User: The site on this beta-lactamase hydrolase-family protein mixes nonpolar side chains and exposed strand backbone with charged helices and loops. How can a nanobody cover the greasy parts while satisfying the polar ones?

Target: MRWFSFAAALTLMPMAHAALPDMTPVQDIRAFQTVSPSLLTAGLPMPADFARLHQAGVEVVINLMPDSSNKAYSNEAELVTDAGMVYVAIPVDWQNPTTDDVDAFFNVMSRYQDKTVLVHCLANFRASAFVYLYQWAQAEQGDKPEMAAVMAPWGDLEQSLKEYPQWAALIEKVKAQRGQ

Starting nanobody: QVQLVESGGGPVEAGGSLRLSCAASGRTSGKWFMAWFRQAPGKEREFLSVLNSRGELLSIADSVKGRFTMSRDPAKITVYLQMNGLKPEDTAVYYCAATRVYITSSGVSADDYDDWGQGTQVTVSS

Co-folded model of the target and the binder:
């Protein structure tokens, strides 16, 4: 396990409930990405993956897919809660993502800041972008996250943001509203 | 933001039926979860039922399951609450609520809803 040395360092903690997550059983979820030990992004998990996500230490699942998506599960709330996790839905329209969507997401992230969270959509485009904006807004100026790293599912980021200008516009607007 | 207007409340005899409506206005791009709550005098608001933007039932309170049915007009941003087998205990102000964020935690909380109607009174006489 790549975190055995970190487990030993946690013996000084008053409560060892902060698990050292092992995401190996869920790394095959579409476009799966560990952004931090407690923050994961992915595409749409298979129904059986939700139990494995909980077993791996995930506590909250945030779904950004719109209700109108023909790929969405009508029973995802049940799949997630039956697995023992909190389910959150924040539908984000691919063609018209808004700063209100981002604000709602930031409020949810703040509410669950002490939990291990998976943020997912269909292909990890919405999820990785929203998580990037969250980390960017939280970070001090010298510690801003690398956009290409967090948004790796987007591939060639310059080309992808030219192709999807509504996303480039959202990112610019959020940074202007949340910047120093 | 969405503005919500409830209608269809009023007096009804025990065992009777009512259909409440909640008309939404403003731009809604298929993102809103719509819920019914009620508040009896001196009590907390009680969750009743919630649908997603496609009209799929996400949750319904055990206290009304089998008697109340929530539905959505697919052509409009209007939700309905069909109430059958009404009892004096169903006397309350009935509220429509909307949120951009649906959370399944322990209990469905009124605090999770962003926009509220002003309510419609339902009074069930014995």
């Amino acid at each position: 396990m790549r975190w055995f040395s970190f487990a030993a360092a946690l013996t000084l903690m008053p409560m060892a409930h902060a698990a050292l997550p092992d995401m190996t059983p869920v790394q095959d979820i579409r476009a799966f990405q560990t952004v931090s030990p407690s923050l994961l992004t992915a595409g749409l998990p298979m129904p059986a993956d939700f139990a494995r996500l909980h077993q791996a230490g995930v506590e909250v699942v945030i779904n950004l897919m719109p209700d109108s998506s023909n790929k969405a599960y009508s029973n995802e709330a049940e799949l997630v809660t039956d697995a023992g996790m909190v389910y959150v839905a924040i539908p984000v329209d691919w063609q018209n993502p808004t700063t209100d969507d981002v604000d709602a997401f930031f409020n949810v992230m703040s509410r669950y800041q002490d939990k291990t969270v998976l943020v997912h959509c269909l292909a990890n485009f919405r999820a990785s972008a929203f998580v990037y904006l969250y980390q960017w807004a939280q970070a001090e100026q010298g510690d801003k996250p690398e956009m290409a790293a967090v948004m790796a599912p987007w591939g060639d980021l310059e080309q992808s943001l030219k192709e999807y200008p509504q996303w480039a516009a959202l990112i610019e607007k959020v940074k202007a509203q949340r910047g120093q | 933001q969405v503005q919500l207007v409830e209608s269809g409340g009023g007096p009804v005899e025990a065992g009777g039926s009512l259909r409440l409506s909640c008309a939404a206005s403003g731009r809604t791009s298929g993102k809103w979860f719509m819920a019914w709550f009620r508040q009896a005098p001196g009590k907390e608001r009680e969750f009743l039922s919630v649908l997603n933007s496609r009209g799929e039932l996400l949750s319904i309170a055990d206290s009304v399951k089998g008697r109340f049915t929530m539905s959505r007009d697919p052509a409009k941003i209007t939700v309905y609450l069909q109430m059958n087998g009404l009892k004096p205990e169903d006397t309350a102000v009935y509220y429509c609520a909307a949120t951009r964020v649906y959370i399944t935690s322990s209990g469905v909380s009124a605090d999770d809803y962003d926009d509220w109607g002003q309510g419609t009174q339902v009074t069930v006489s014995s």

Reply: Any polar group it buries needs a partner to replace the water it loses. The structures here are models, and each swap's effect on binding is computed, not measured. Numbering is sequential along each chain, not by an antibody scheme. Swaps are always in the binder.

User: The first trial pairs K31→S in CDR1 with S105→G in CDR3. K31 forms a salt bridge with target D101, while S105 has no steady partner.

Reply: The pair is expected to help and becomes the running best. S31 rests on target P91, and G105 grazes target T81, M85 and V86. Smaller residues may fit more easily, even though the binder loses its salt bridges from K31 to D101 and from R100 to target D100. Neither swap can be credited alone.

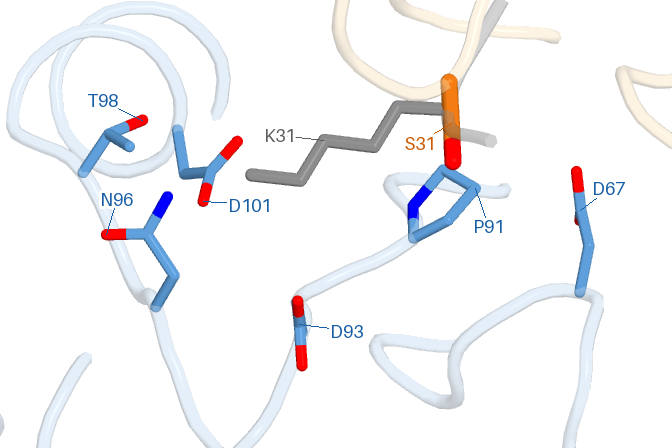
K31→S near target P91 and D101, with the old side chain gray, the new one orange and target residues blue. These views use one predicted model apiece and draw its polar contacts as dashes; the text follows the consensus of the predictions, so the two can differ.

User: What about R100→G with G105→T, both in CDR3? R100 bridges to target D101, and G105 lightly meets target T81, M85 and V86.

Reply: This is predicted to be very damaging. G100 only skims target A89, I90 and P91, and T105 brushes target Y112. Losing the charge pair is a likely cause, though threonine may contribute.

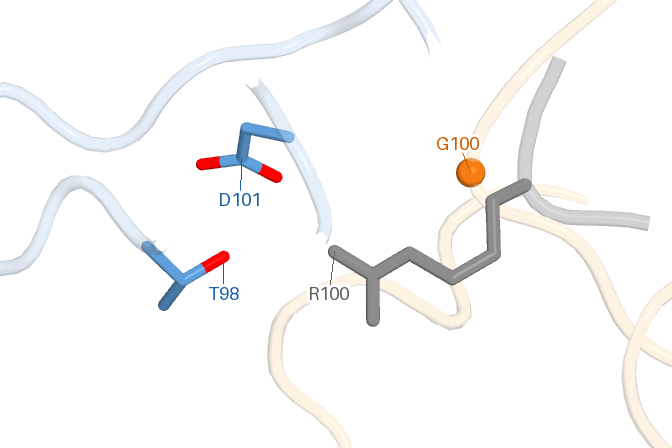
R100→G near target T98 and D101.

User: And D112→S alone? This CDR3 aspartate pairs with target R111.

Reply: It is expected to hurt. Serine finds no steady contact, probably because it is too short and lacks the charge to hold the arginine.

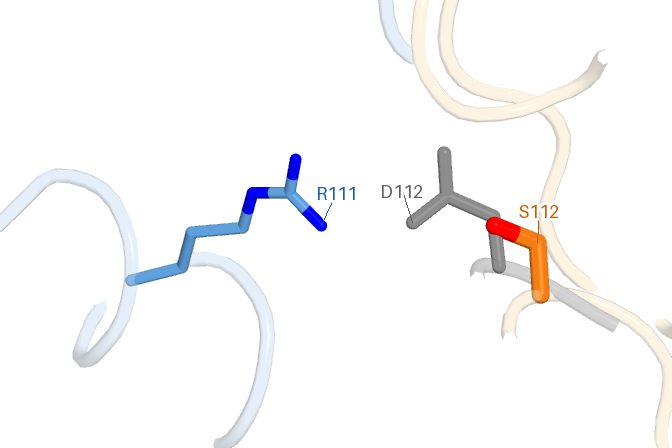
D112→S near target R111.

User: Next come F33→A in CDR1 and N52→R in CDR2. F33 lies against target P91, and N52 against target D67.

Reply: The predicted damage is large. R52 gains a salt bridge to D67 and a hydrogen bond to target S74's backbone, but A33 loses contact, the pose shifts, and binder S53 lets go of D67. The new charge pair apparently cannot repay the disruption.

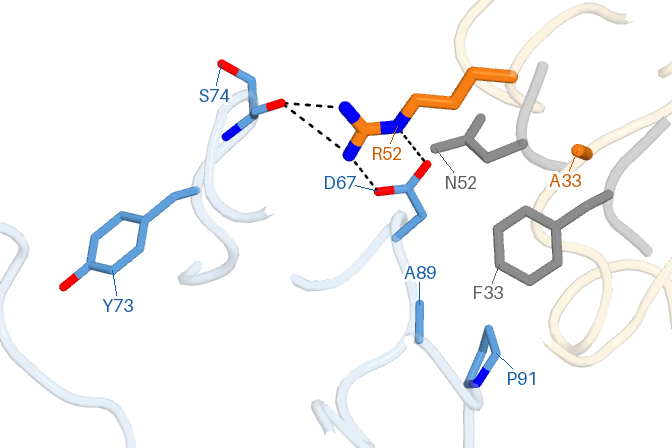
N52→R and F33→A near target D67, S74 and P91.

User: Suppose F33→Y comes with G105→E, changing the ring on target P91 and the glycine near target V86?

Reply: They are predicted to be tolerated, with no real gain, so the running best stands. Y33 still covers P91, and E105 leans on V86. Keeping an aromatic face against proline plausibly preserves the fit.

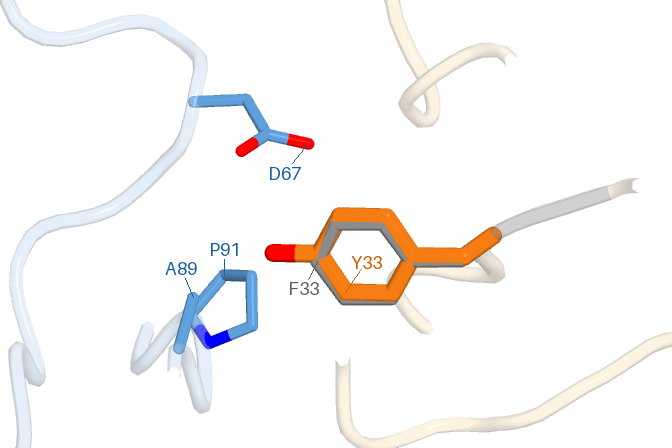
F33→Y near target A89 and P91.

User: How about Y102→T with G105→W? In CDR3, Y102 lies against target Y87 and makes a backbone hydrogen bond with target A89. G105 only grazes the surface.

Reply: Expect these to hurt badly. T102 keeps the backbone bond but loses Y87, while W105 spreads over target G84, M85 and V86. Added bulk there seems no substitute for the ring at 102, and may itself be a burden.

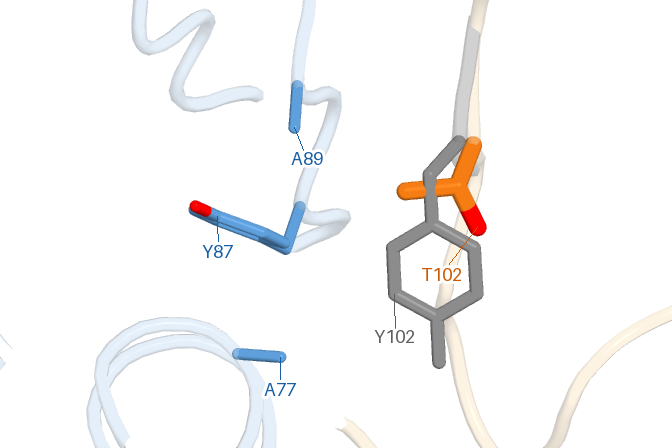
Y102→T near target Y87 and A89.

User: What does S53→L do? This CDR2 serine hydrogen-bonds to target D67 through both backbone and side chain.

Reply: The swap is predicted to be damaging. Leucine makes only faint contact with D67, and the hydrogen bonds disappear. The carboxylate likely prefers a small donor to a bulky hydrocarbon.

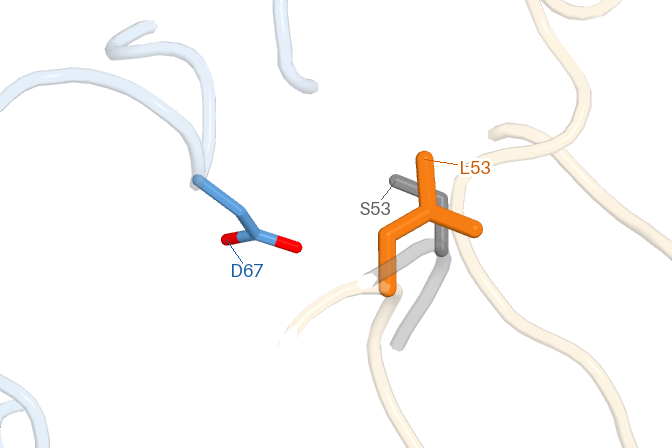
S53→L beside target D67.

User: And V101→K, where CDR3's valine sits against target I90?

Reply: It is expected to hurt severely. No reliable binding arrangement emerges, so there are no new contacts to read. A long, charged chain is presumably a poor match for this nonpolar spot.

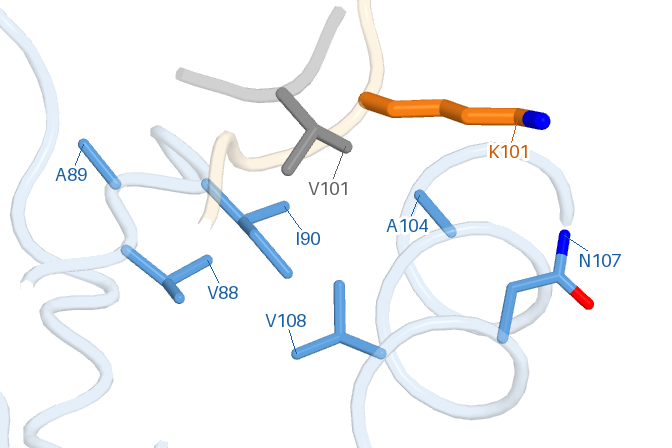
V101→K near target I90, A104 and V108, with the variant laid onto the earlier pose.

User: What if R100→Y alone replaces the arginine paired with target D101?

Reply: The prediction is heavy damage. Tyrosine touches and hydrogen-bonds to target D100, but the salt bridge is gone. With the earlier glycine result, this suggests that the acidic patch favors a positive charge.

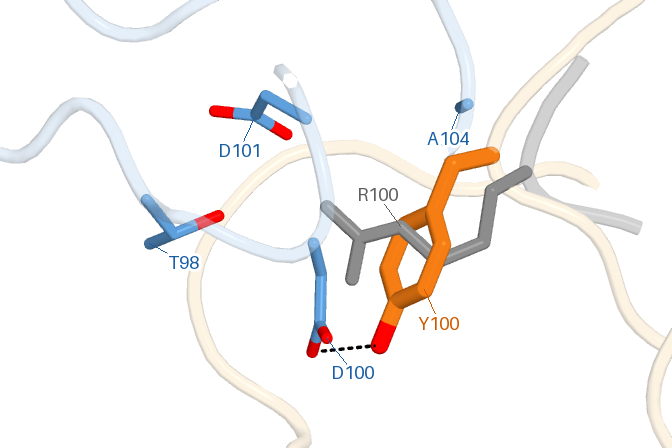
R100→Y near target D100 and D101.

User: Consider R27→S with V101→G. R27, in CDR1, has no steady partner, and V101 contacts target I90.

Reply: Together they are expected to hurt greatly, and the nanobody again has no dependable placement. Glycine removes the nonpolar contact and may loosen CDR3, making it the likelier cause, though R27→S is not tested separately.

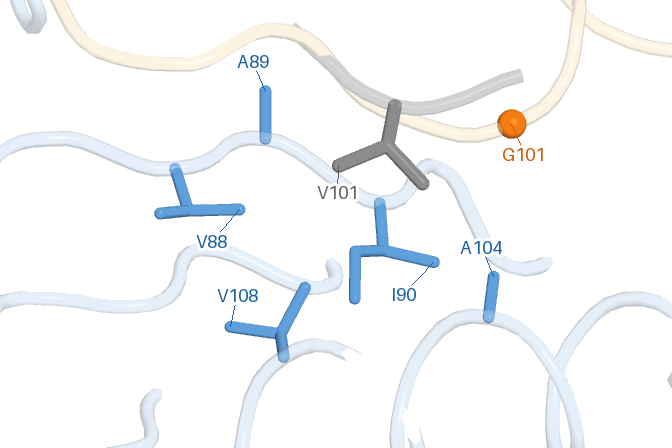
V101→G near target I90 and V108.

User: How do F33→V and R54→N fare? F33 covers target P91, while R54, in CDR2, lies along target D67 and S68.

Reply: They are predicted to be strongly damaging. V33 has no lasting contact, and N54 hardly reaches D67. Both side chains are probably too short, but their shares cannot be separated.

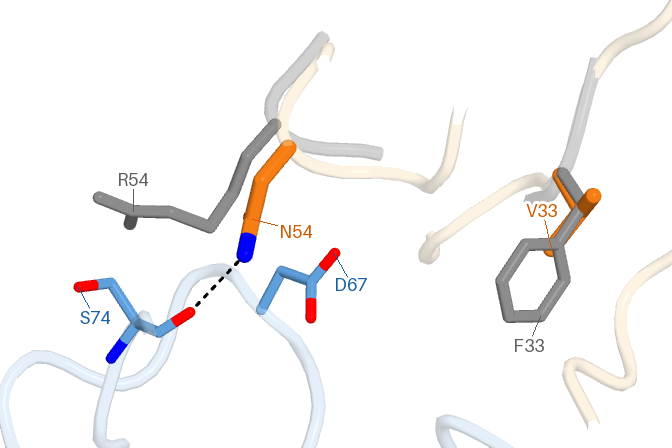
R54→N and F33→V near target D67 and S74, with the old binder laid onto the new pose.

User: What about T104→V in CDR3? The threonine rests on target Y87 and shares a backbone hydrogen bond with it.

Reply: This is predicted to be advantageous and is carried into the running best. Valine keeps those contacts and adds target T81. Binder R100 regains target D100 and binder V101 reaches target V108, although binder Y102 slips off Y87. The hydroxyl seems dispensable, and carbon against T81 may improve the fit.

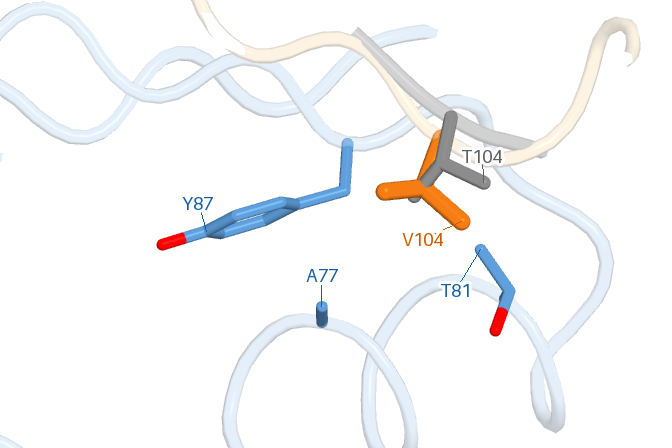
T104→V near target T81 and Y87.

User: Then take V104→E with Y113→F. V104 touches target T81 and Y87, and Y113, also in CDR3, has no steady contact.

Reply: These are expected to help, and both join the running best. E104 keeps T81 and the backbone bond to Y87, while F113 stays off the target. Binder Y102 returns to Y87, binder F33 gains target A89, and binder R54 bonds to target D67's backbone, but the recent D100 and V108 contacts lapse. Glutamate's carbon stem may stand in for valine, yet the contacts do not clearly explain the gain or which swap supplies it.

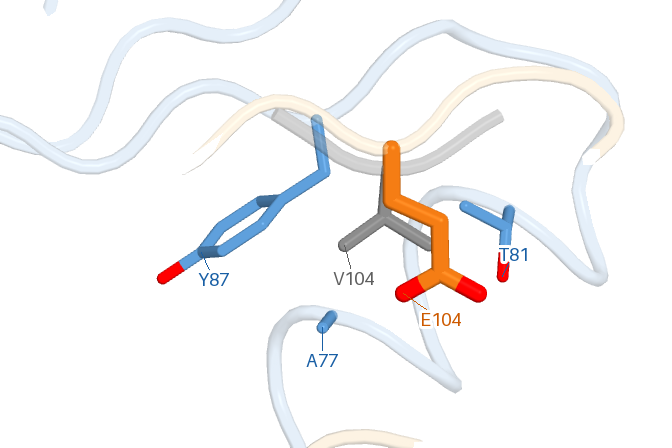
V104→E near target T81 and Y87.

User: In CDR2, what of L57→F with L58→S? Both leucines brush target S74, and L58 also brushes target A77.

Reply: The combination is expected to hurt. F57 settles against A77 and S58 stays near S74. Binder S31 gains a hydrogen bond to target D67, but binder S53 loses its backbone bond there, so the swaps may disturb how CDR2 sits.

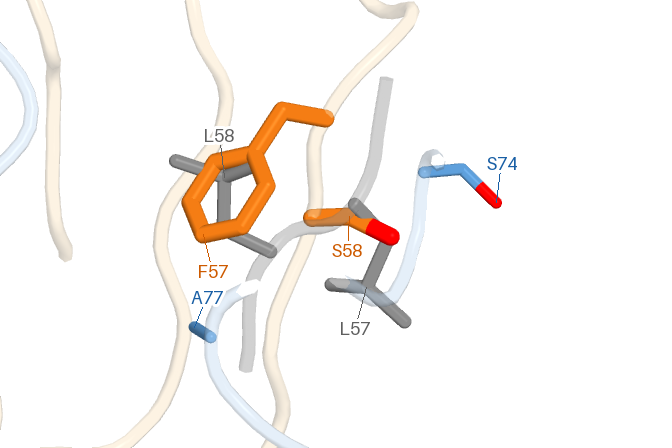
L57→F and L58→S near target S74 and A77, with the old binder laid onto the new pose.

User: And R54→W with Y102→N? R54 touches target D67 and bonds to the backbones of D67 and S69. Y102 meets target Y87 and A89's backbone.

Reply: Severe damage is predicted, with no trustworthy model of the complex. Changing the arginine at the loop and the ring at the strand together may weaken both footholds.

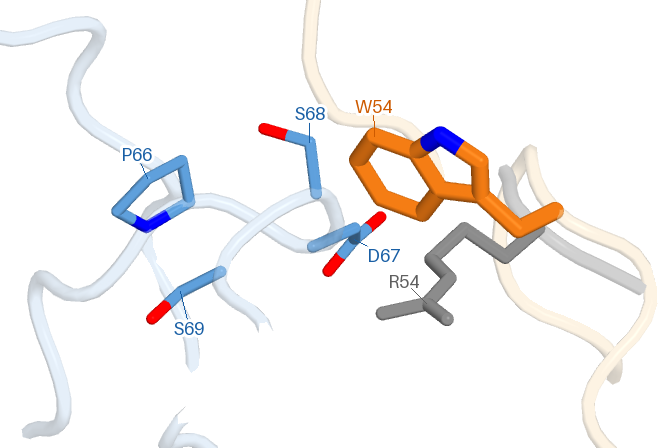
R54→W near target D67, S68 and S69, with the variant laid onto the earlier pose.

User: What happens with N52→Q and L57→G? N52 sits against target D67, and L57 skims target S74.

Reply: They are predicted to be damaging. Q52 still meets D67 and G57 still skims S74, so the contacts do not explain it. A longer amide or a more flexible CDR2 could be responsible.

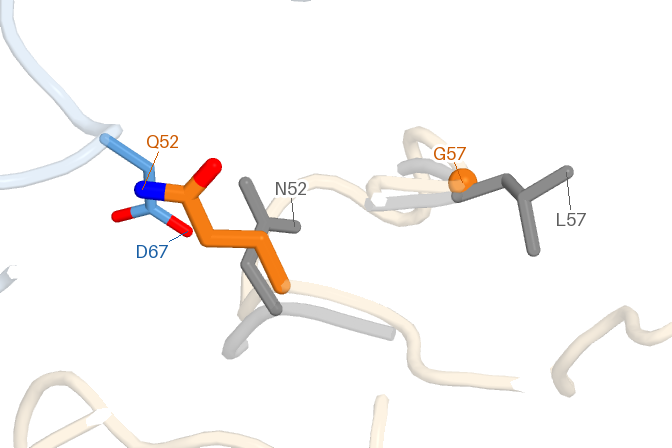
N52→Q and L57→G near target D67.

User: How about L57→A with Y102→E? Again, L57 brushes target S74, while Y102 engages target Y87 and A89.

Reply: These are expected to hurt a great deal. A57 loses contact, and E102 keeps only the backbone bond to A89. Binder S31 and F33 leave target P91, despite new contacts elsewhere, including binder S106 with target V86 and R111. Every trial that removes the ring at 102 fares poorly, which suggests it matters, though it is never removed alone.

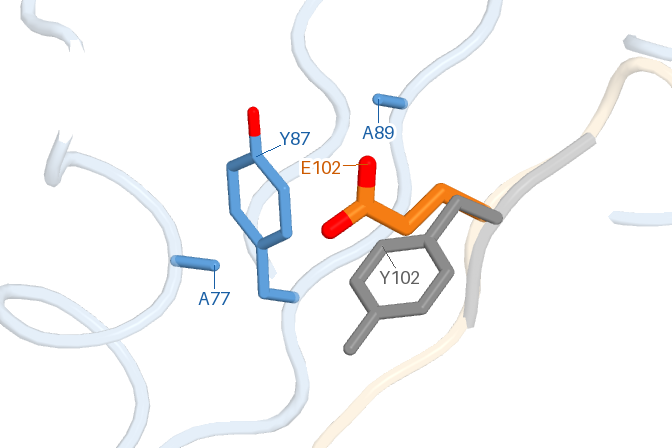
Y102→E near target Y87 and A89.

User: And R100→Y with Y102→F? R100 pairs with target D101, and Y102 has those same Y87 and A89 contacts.

Reply: The pair is predicted to be damaging. F102 preserves both contacts, while Y100 only grazes target A89, I90 and P91. The missing salt bridge is the likely cost, since R100→Y is also expected to hurt alone.

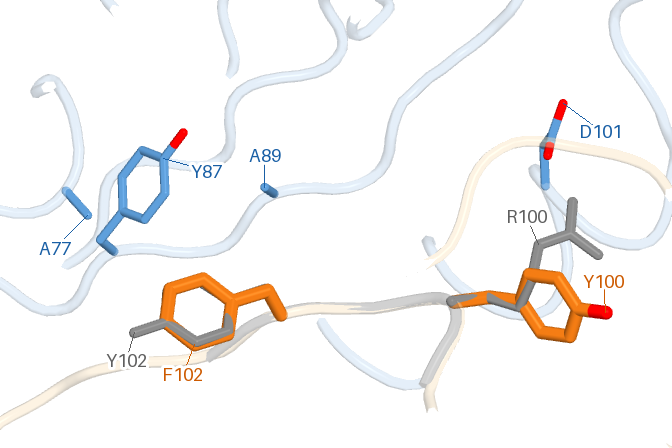
Y102→F and R100→Y near target Y87, A89 and D101.

User: Which design comes out best, and what does this target want?

Reply: The best carries K31→S, T104→E (by way of valine), S105→G and Y113→F. It is predicted to bind far better than the start, with a confidently modelled interface.

Final nanobody: QVQLVESGGGPVEAGGSLRLSCAASGRTSGSWFMAWFRQAPGKEREFLSVLNSRGELLSIADSVKGRFTMSRDPAKITVYLQMNGLKPEDTAVYYCAATRVYIEGSGVSADDFDDWGQGTQVTVSS

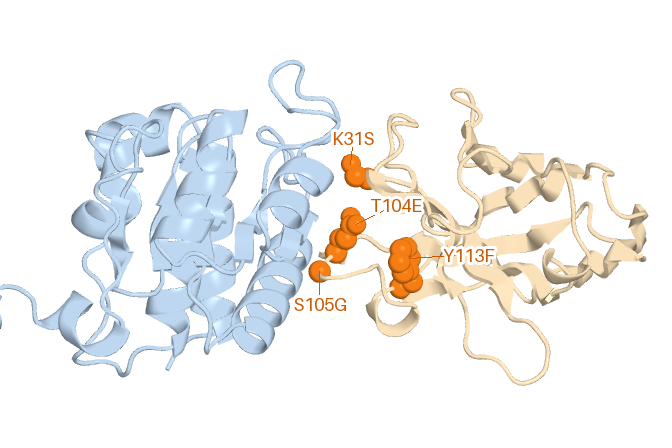
The final complex, with the target pale blue, the binder pale orange and the side chains that differ from the start as orange spheres.

The predictions favor a CDR3 that runs along the target's strand, with binder 102 and 104 making backbone hydrogen bonds to target A89 and Y87. They favor a compact nonpolar residue at binder 101 against target I90, beside the untested binder I103 on target V88. Aromatic rings appear to suit binder 102 against target Y87 and binder 33 against target P91. Binder 104 accepts valine or glutamate against target T81, and small residues serve at 31 and 105.

Around that core, the predictions favor binder R100 opposite target D101, binder D112 opposite target R111, and binder N52, S53 and R54 around target D67. They argue against neutralizing those charge pairs, putting lysine or glycine at 101, trading the rings for smaller side chains, or putting a bulky hydrocarbon at 53. Extra contacts alone promise little, especially when they cost the ones that seem to hold the pose.